Designing an antibody Fv against ThiS

The target is the sulfur carrier protein ThiS from Victivallis vadensis.

Target sequence: MKINFNENEYETEAGTTLAAFLAAQKVNTARLILEYNGEVLDPAAELSGIVLNEGDRINAFSLVAGG

Starting antibody, with each chain numbered sequentially: VH: EVQLVQSGAEVKKPGSSVKVSCKASGYDILYYNTHWVRQAPGQGLEWIGYINHFFDVTKYAQKFQGRVTLTSDKSTSTAYMELSSLRSEDTAVYYCARRKTPNNPGAVWGQGTTVTVSS VL: DIQMTQSPSSLSASVGDRVTITCRASEHIYRSLSWYQQKPGKVPKLLIYNADRLEEGVPSRFSGSGSGTDFTLTISSLQPEDVATYYCQHSYGGPWTFGQGTRLEIK

All structures and binding effects here are model predictions, and experiments might show something different.

The first round changes heavy-chain asparagine 33 to phenylalanine and light-chain tyrosine 92 to phenylalanine. This variant shows greatly reduced predicted binding. Asn33, in CDR-H1, hydrogen-bonds to the target's Glu39 and Val40 backbone, while Tyr92, in CDR-L3, rests against target Asn37. A phenylalanine side chain cannot make those hydrogen bonds, but the variant has no reliable pose and neither mutation can be blamed individually.

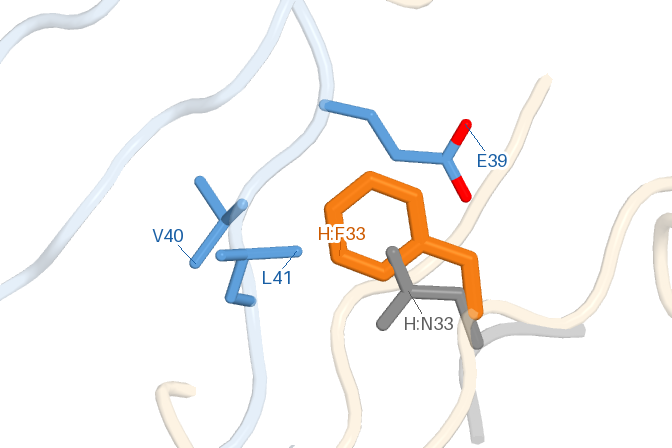
Heavy-chain asparagine 33 to phenylalanine near target Glu39 and Val40, with the old side chain gray, the new one orange and the target blue. In every panel, a dashed line is a polar contact in that particular model; the discussion ignores those that don't recur across predictions.

Here is what heavy-chain asparagine 52 to glutamate and asparagine 103 to threonine do together: they sharply lower predicted affinity. Asn52, in CDR-H2, touches target Val40 and bonds to its backbone. Asn103, in CDR-H3, lies against target Tyr36 and Ile50 and bonds to the Val51 backbone. Adding negative charge near an acidic target loop may be costly, though the model cannot place this variant with confidence.

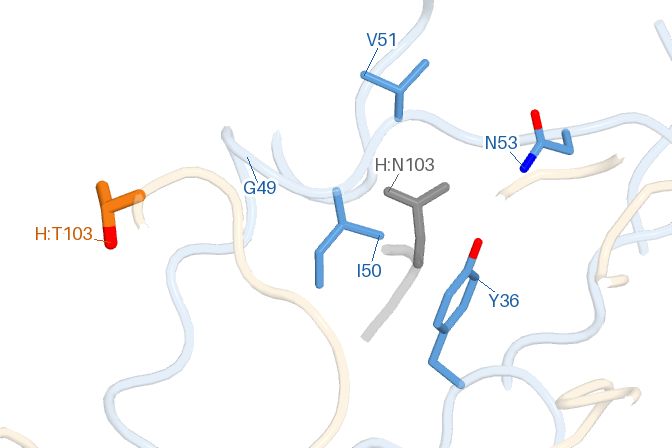
Heavy-chain asparagine 103 to threonine near target Tyr36, Ile50 and Val51.

Heavy-chain asparagine 33 to aspartate, on its own, is predicted to be strongly affinity-lowering. No dependable pose emerges, but the chemistry suggests a reason. Aspartate keeps the shape of asparagine while replacing its hydrogen-bond donor with a negative charge, right beside target Glu39.

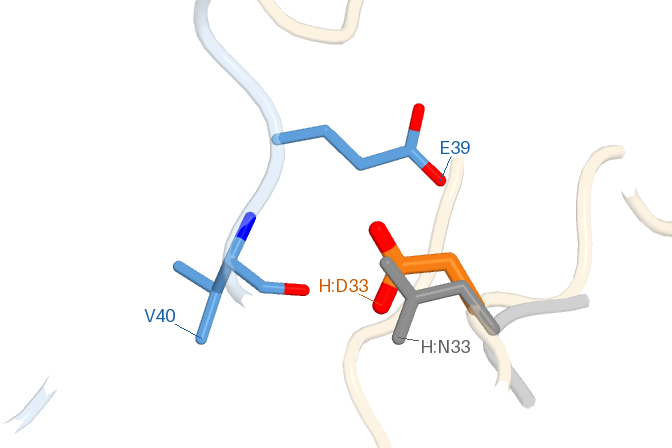
Heavy-chain asparagine 33 to aspartate near target Glu39 and Val40.

Next come light-chain glycine 93 to leucine and glycine 94 to arginine, both in CDR-L3. Relative to the current lead, still the starting design, they leave the predicted association about the same. The backbone bonds from Gly93 to target Asn37 and Arg57 give way to leucine packing against Arg57. Gly94 only grazed the target, and arginine finds no lasting partner. The new packing may offset the lost bonds, and neither mutation is kept.

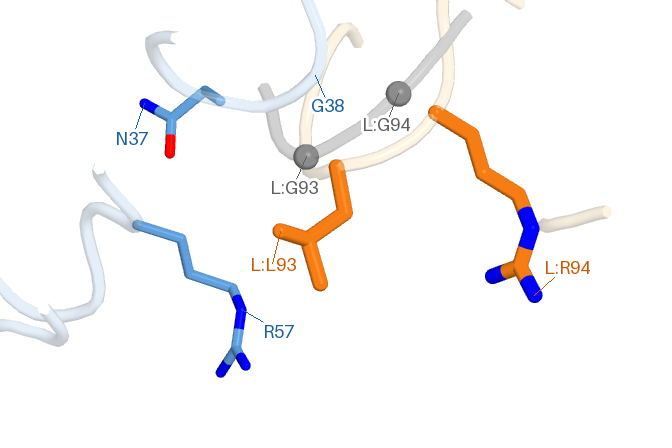
Light-chain glycine 93 to leucine and glycine 94 to arginine near target Asn37, Gly38 and Arg57.

The variant with heavy-chain proline 102 to isoleucine and asparagine 103 to methionine shows reduced predicted binding. In the current lead, Pro102 nestles against target Tyr36, Leu41 and Ile50. Hydrophobic replacements might seem suited to that patch, but they remove proline's backbone constraint and asparagine's polar amide. Either loss could matter, and the new pose is too uncertain to say which.

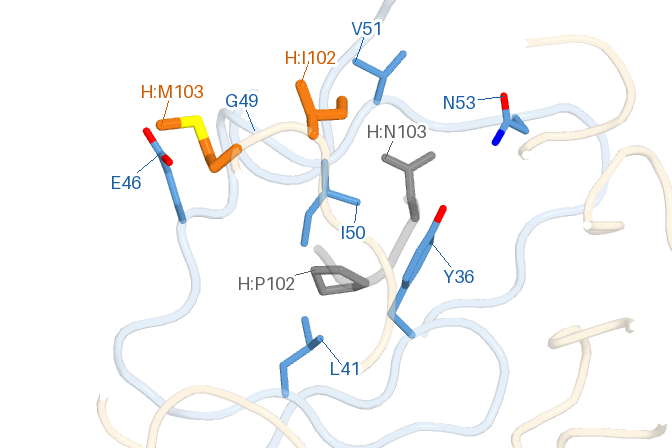
Heavy-chain proline 102 to isoleucine and asparagine 103 to methionine near target Tyr36, Leu41 and Ile50.

Changing heavy-chain asparagine 52 to phenylalanine and proline 102 to phenylalanine lowers predicted affinity steeply. Large rings replace compact residues that sat against target Val40 and the Tyr36 patch, respectively. Crowding at either site is plausible, but there is no trustworthy pose to confirm it.

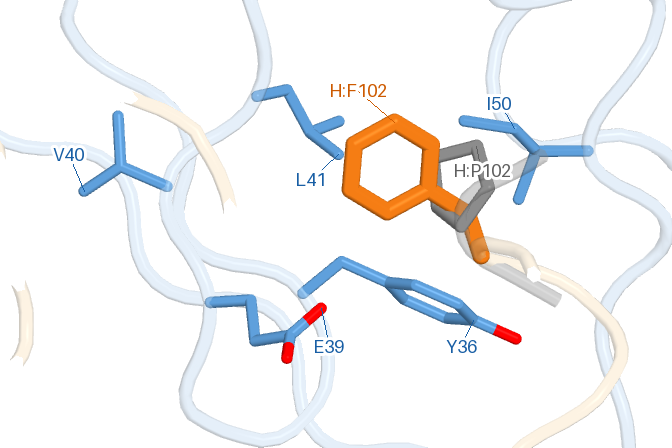
Heavy-chain proline 102 to phenylalanine near target Tyr36, Leu41 and Ile50.

Heavy-chain arginine 99 to tyrosine, paired with asparagine 103 to methionine, is predicted to be heavily affinity-lowering. Arg99, in CDR-H3, forms a salt bridge with target Glu39, which neutral tyrosine cannot reproduce. That is a likely cost, although position 103 also changes and the model settles on no clear pose.

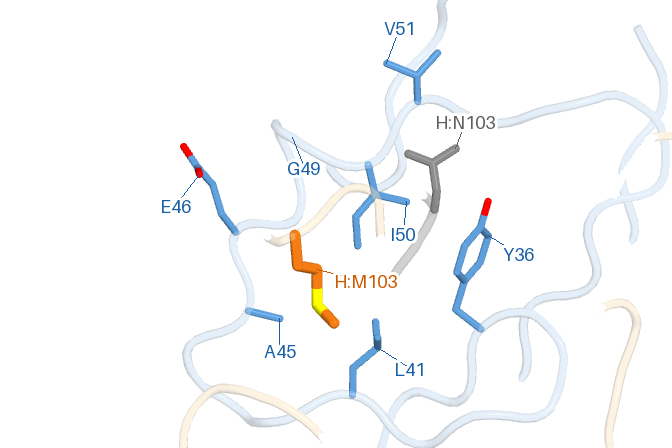
Heavy-chain asparagine 103 to methionine near target Tyr36, Ile50 and Val51.

Relative to the current lead, heavy-chain asparagine 33 to phenylalanine with asparagine 103 to serine greatly weakens the predicted association. The amides that bonded to target Glu39, Val40 and Val51 are gone, and the pose is again unresolved. The aspartate round suggests that position 33 is sensitive, but Asn103 has only been changed in pairs, so its own importance remains open.

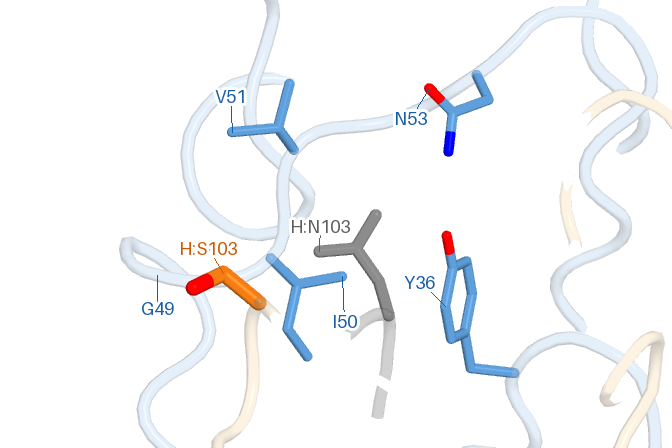
Heavy-chain asparagine 103 to serine near target Tyr36, Ile50 and Val51.

The variant carrying only heavy-chain asparagine 52 to phenylalanine shows essentially unchanged predicted binding. The ring gives up the bond to the target's Val40 backbone and packs against Glu35 and Val40. The pose shifts: heavy-chain Asn33 loses its hydrogen bonds, while heavy-chain Tyr31 moves from target Ala44 onto Val40, Leu41 and Pro43. New packing apparently compensates, though the mutation is not kept. The earlier double-phenylalanine loss therefore probably came from position 102 or from the combination.

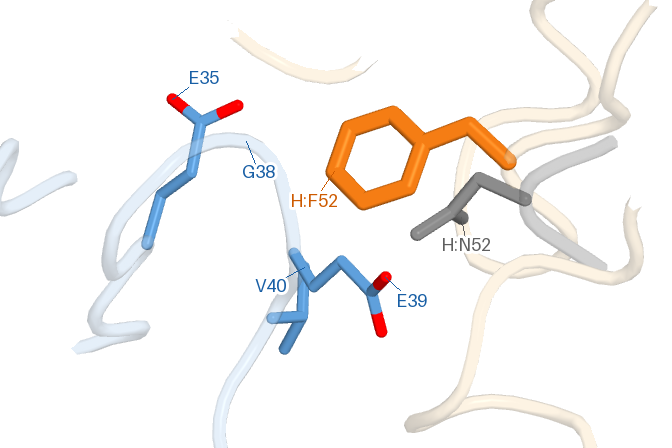
Heavy-chain asparagine 52 to phenylalanine near target Glu35 and Val40.

Here is what light-chain tryptophan 96 to tyrosine does: it raises predicted affinity. In CDR-L3, tryptophan only brushed target Glu39, whereas tyrosine hydrogen-bonds to the backbone of the target loop at Asn37, Gly38 and Glu39. Light-chain Tyr92 also gains packing against target Gly55. A slimmer ring tipped with a hydroxyl, which can both donate and accept hydrogen bonds, seems well matched to this exposed backbone. The variant becomes the current lead.

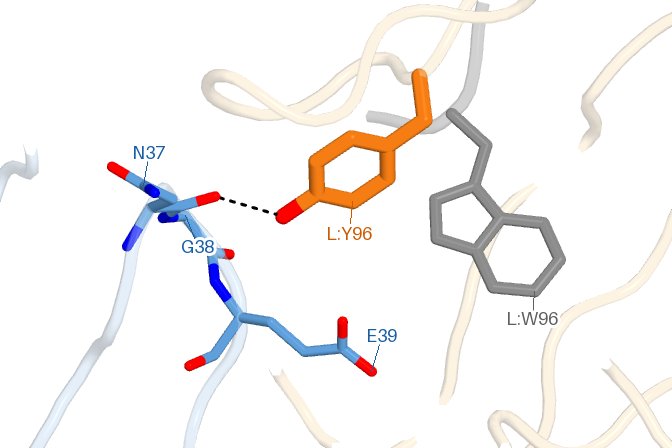
Light-chain tryptophan 96 to tyrosine near target Asn37, Gly38 and Glu39.

Heavy-chain tyrosine 31 to phenylalanine is predicted to be roughly affinity-preserving. Either ring in this CDR-H1 position leans on target Ala44, so the hydroxyl appears to contribute little. Heavy-chain Pro102 picks up contact with target Glu39 to no evident benefit, and the current lead stands.

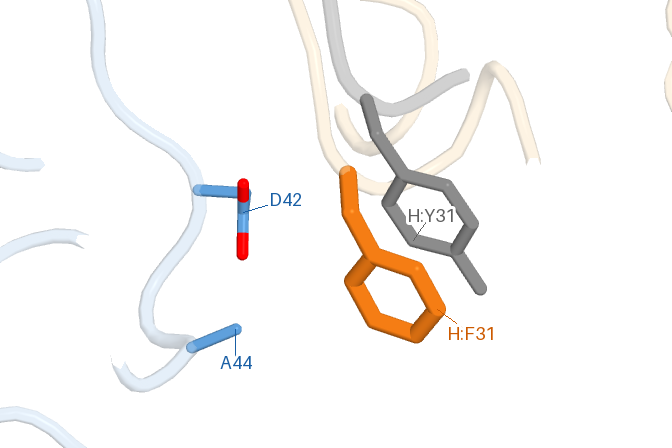
Heavy-chain tyrosine 31 to phenylalanine near target Asp42 and Ala44.

Against the current lead, light-chain tyrosine 30 to glutamine with tyrosine 92 to histidine weakens the predicted association severely. Tyr30, in CDR-L1, covers target Glu54 and Gly55, while Tyr92 now packs against and hydrogen-bonds with Gly55 and Arg57. Smaller side chains may cover this loop poorly, but the variant cannot be docked convincingly and the two effects are inseparable.

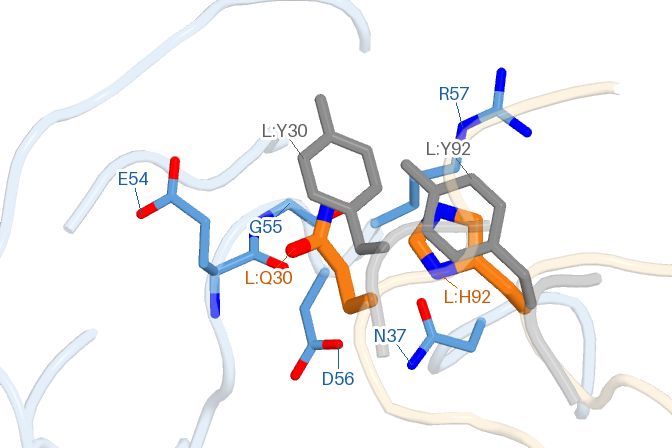
Light-chain tyrosine 30 to glutamine and tyrosine 92 to histidine near target Glu54, Gly55 and Arg57.

The light-chain tyrosine 92 to asparagine variant shows much poorer predicted binding. Asparagine hydrogen-bonds to target Arg57 but loses the ring's packing and the bond to the Gly55 backbone. The losses spread: light-chain Tyr30 leaves target Glu54, and light-chain Tyr96 and heavy-chain Tyr50 lose their bonds to the Asn37 and Gly38 backbone, respectively. Tyr92 thus seems to help seat its neighbors as well.

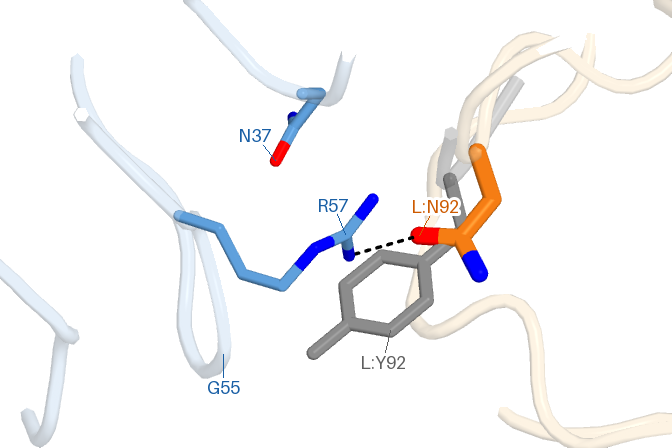
Light-chain tyrosine 92 to asparagine near target Asn37, Gly55 and Arg57.

Combining heavy-chain asparagine 33 to aspartate with phenylalanine 55 to tryptophan lowers predicted affinity. Asp33 loses asparagine's hydrogen bonds and sits close to the like-charged target Glu39. In CDR-H2, Trp55 retains phenylalanine's hydrophobic contacts with target Ile33, Val40, Pro43 and Leu63 and adds a bond to the Leu41 backbone. Given its earlier result alone, aspartate is the likelier cause, while tryptophan's own effect is unknown.

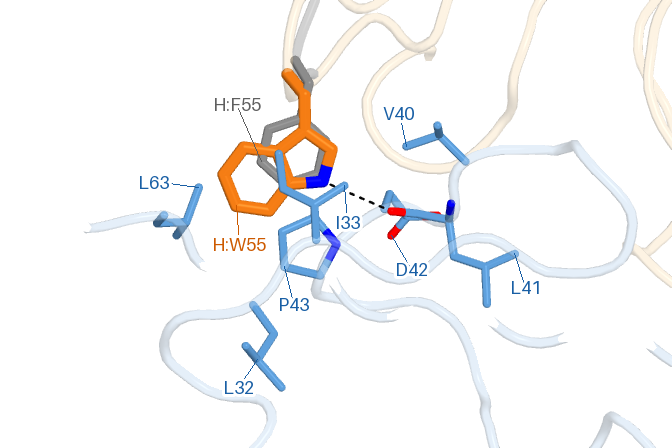
Heavy-chain phenylalanine 55 to tryptophan near target Ile33, Val40, Leu41, Pro43 and Leu63.

Heavy-chain arginine 99 to methionine is predicted to be sharply affinity-lowering. Methionine is long but uncharged, and the salt bridge to target Glu39 disappears with no stable contact in its place. Further along CDR-H3, Pro102 leaves target Leu41 and Asn103 loses its bonds to Tyr36 and Val51. Together with the tyrosine variant, this suggests that the charge pair anchors the whole loop.

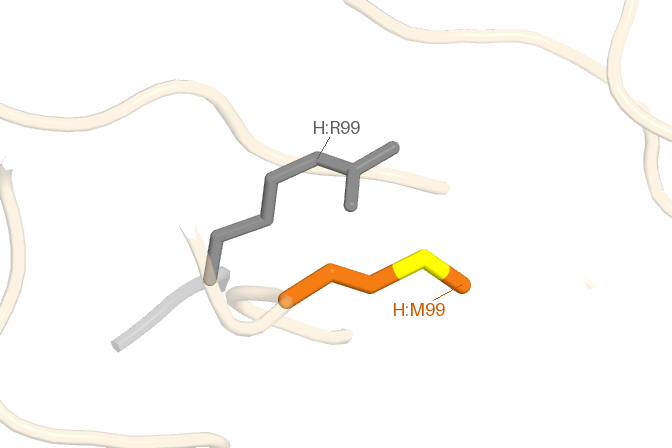
Heavy-chain arginine 99 to methionine, with no target residue near enough to draw.

Relative to the current lead, heavy-chain tyrosine 50 to isoleucine with proline 102 to lysine weakens the predicted association. Ile50, in the antibody's CDR-H2, still touches target Glu39 but cannot make tyrosine's bonds to the Gly38 and Val40 backbone. Lys102 forms a salt bridge with target Asp42 while giving up Tyr36 and Leu41. Heavy-chain Asn103 and light-chain Gly93 also lose bonds, and the new charge pair apparently cannot repay these combined losses.

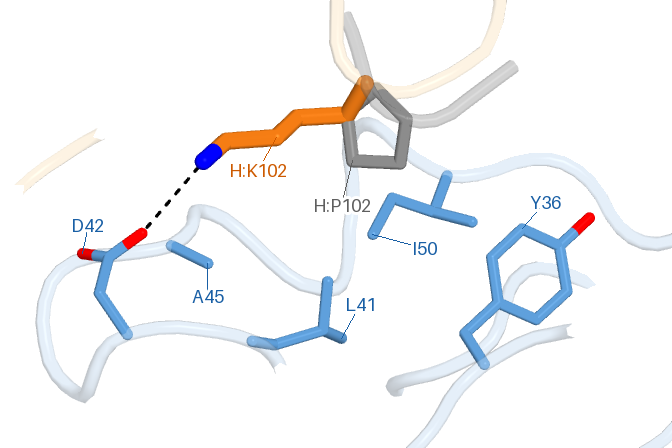
Heavy-chain proline 102 to lysine near target Tyr36, Leu41, Asp42 and Ile50.

The variant with heavy-chain tyrosine 31 to glutamate and asparagine 52 to glutamine shows improved predicted binding. Glu31 leaves target Ala44 and only skims Asp42, while Gln52 keeps the packing on Val40 without the backbone bond. CDR-H3 rearranges, with Thr101 reaching target Ile50 and Pro102 trading Leu41 and Ile50 for Asn37. These contacts do not clearly explain the gain, and neither mutation can take the credit alone. Both pass into the current lead.

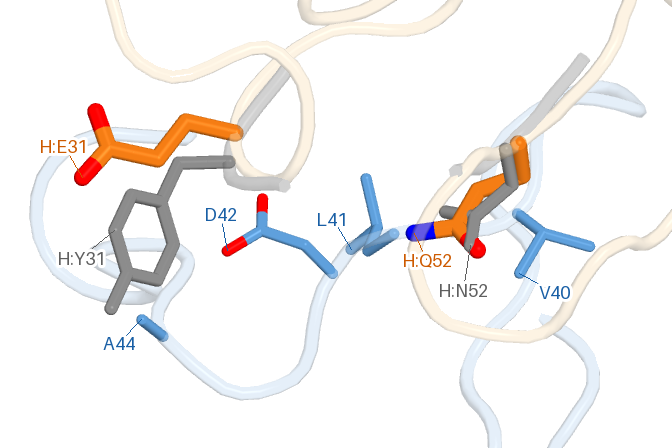
Heavy-chain tyrosine 31 to glutamate and asparagine 52 to glutamine near target Val40, Asp42 and Ala44.

Here is what heavy-chain phenylalanine 55 to isoleucine and proline 102 to aspartate do: they lower predicted affinity drastically. Isoleucine reaches only target Ile33 within the hydrophobic patch that the ring covered. Aspartate loses proline's contacts with target Tyr36, Asn37 and Glu39 and hardly engages anything else, while heavy-chain His35 and Arg99 lose packing on Glu39. Reduced hydrophobic coverage and negative charge near an acidic surface could both contribute.

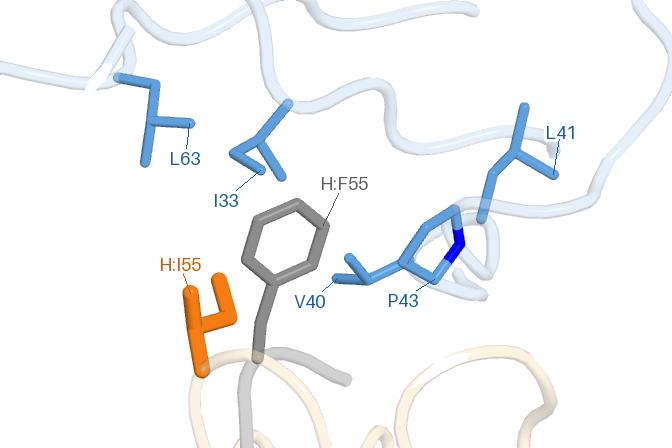
Heavy-chain phenylalanine 55 to isoleucine near target Ile33, Val40, Pro43 and Leu63.

The best design overall carries light-chain tryptophan 96 to tyrosine, heavy-chain tyrosine 31 to glutamate and heavy-chain asparagine 52 to glutamine. It is predicted to bind far better than the starting antibody, with moderate confidence in the modelled interface.

Final sequence: VH: EVQLVQSGAEVKKPGSSVKVSCKASGYDILEYNTHWVRQAPGQGLEWIGYIQHFFDVTKYAQKFQGRVTLTSDKSTSTAYMELSSLRSEDTAVYYCARRKTPNNPGAVWGQGTTVTVSS VL: DIQMTQSPSSLSASVGDRVTITCRASEHIYRSLSWYQQKPGKVPKLLIYNADRLEEGVPSRFSGSGSGTDFTLTISSLQPEDVATYYCQHSYGGPYTFGQGTRLEIK

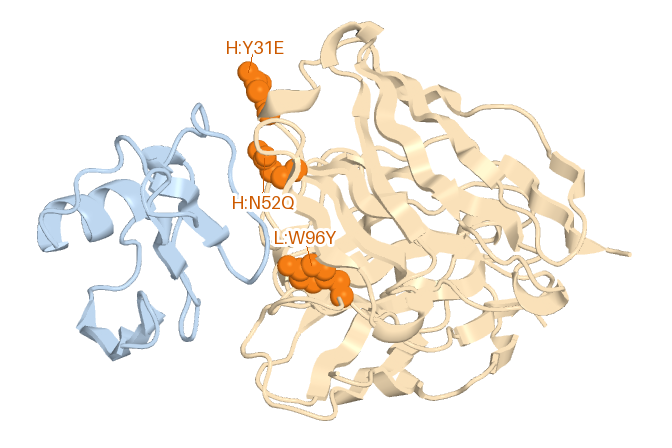
The final complex, with the target pale blue, the antibody pale orange and the mutated side chains as orange spheres.

The predictions favor a binder built around the target loop from Asn37 to Val40. Glu39 wants a positive partner at heavy-chain Arg99 and neutral hydrogen-bonding partners at heavy-chain Asn33 and His35, while the loop's backbone suits heavy-chain Tyr50 and light-chain Tyr96. On either flank, aromatic rings appear to fit: heavy-chain Phe55 over target Ile33, Val40, Pro43 and Leu63, and light-chain Tyr30 and Tyr92 over the stretch from Glu54 to Arg57. Heavy-chain Pro102 and Asn103 seem best retained beside target Tyr36, although they were changed only in pairs.

Heavy-chain positions 31 and 52 and light-chain positions 93 and 94 look more tolerant. The predictions argue most clearly against placing a negative charge at heavy-chain 33, removing the positive charge at heavy-chain 99, or replacing the ring at light-chain 92 with a small polar side chain.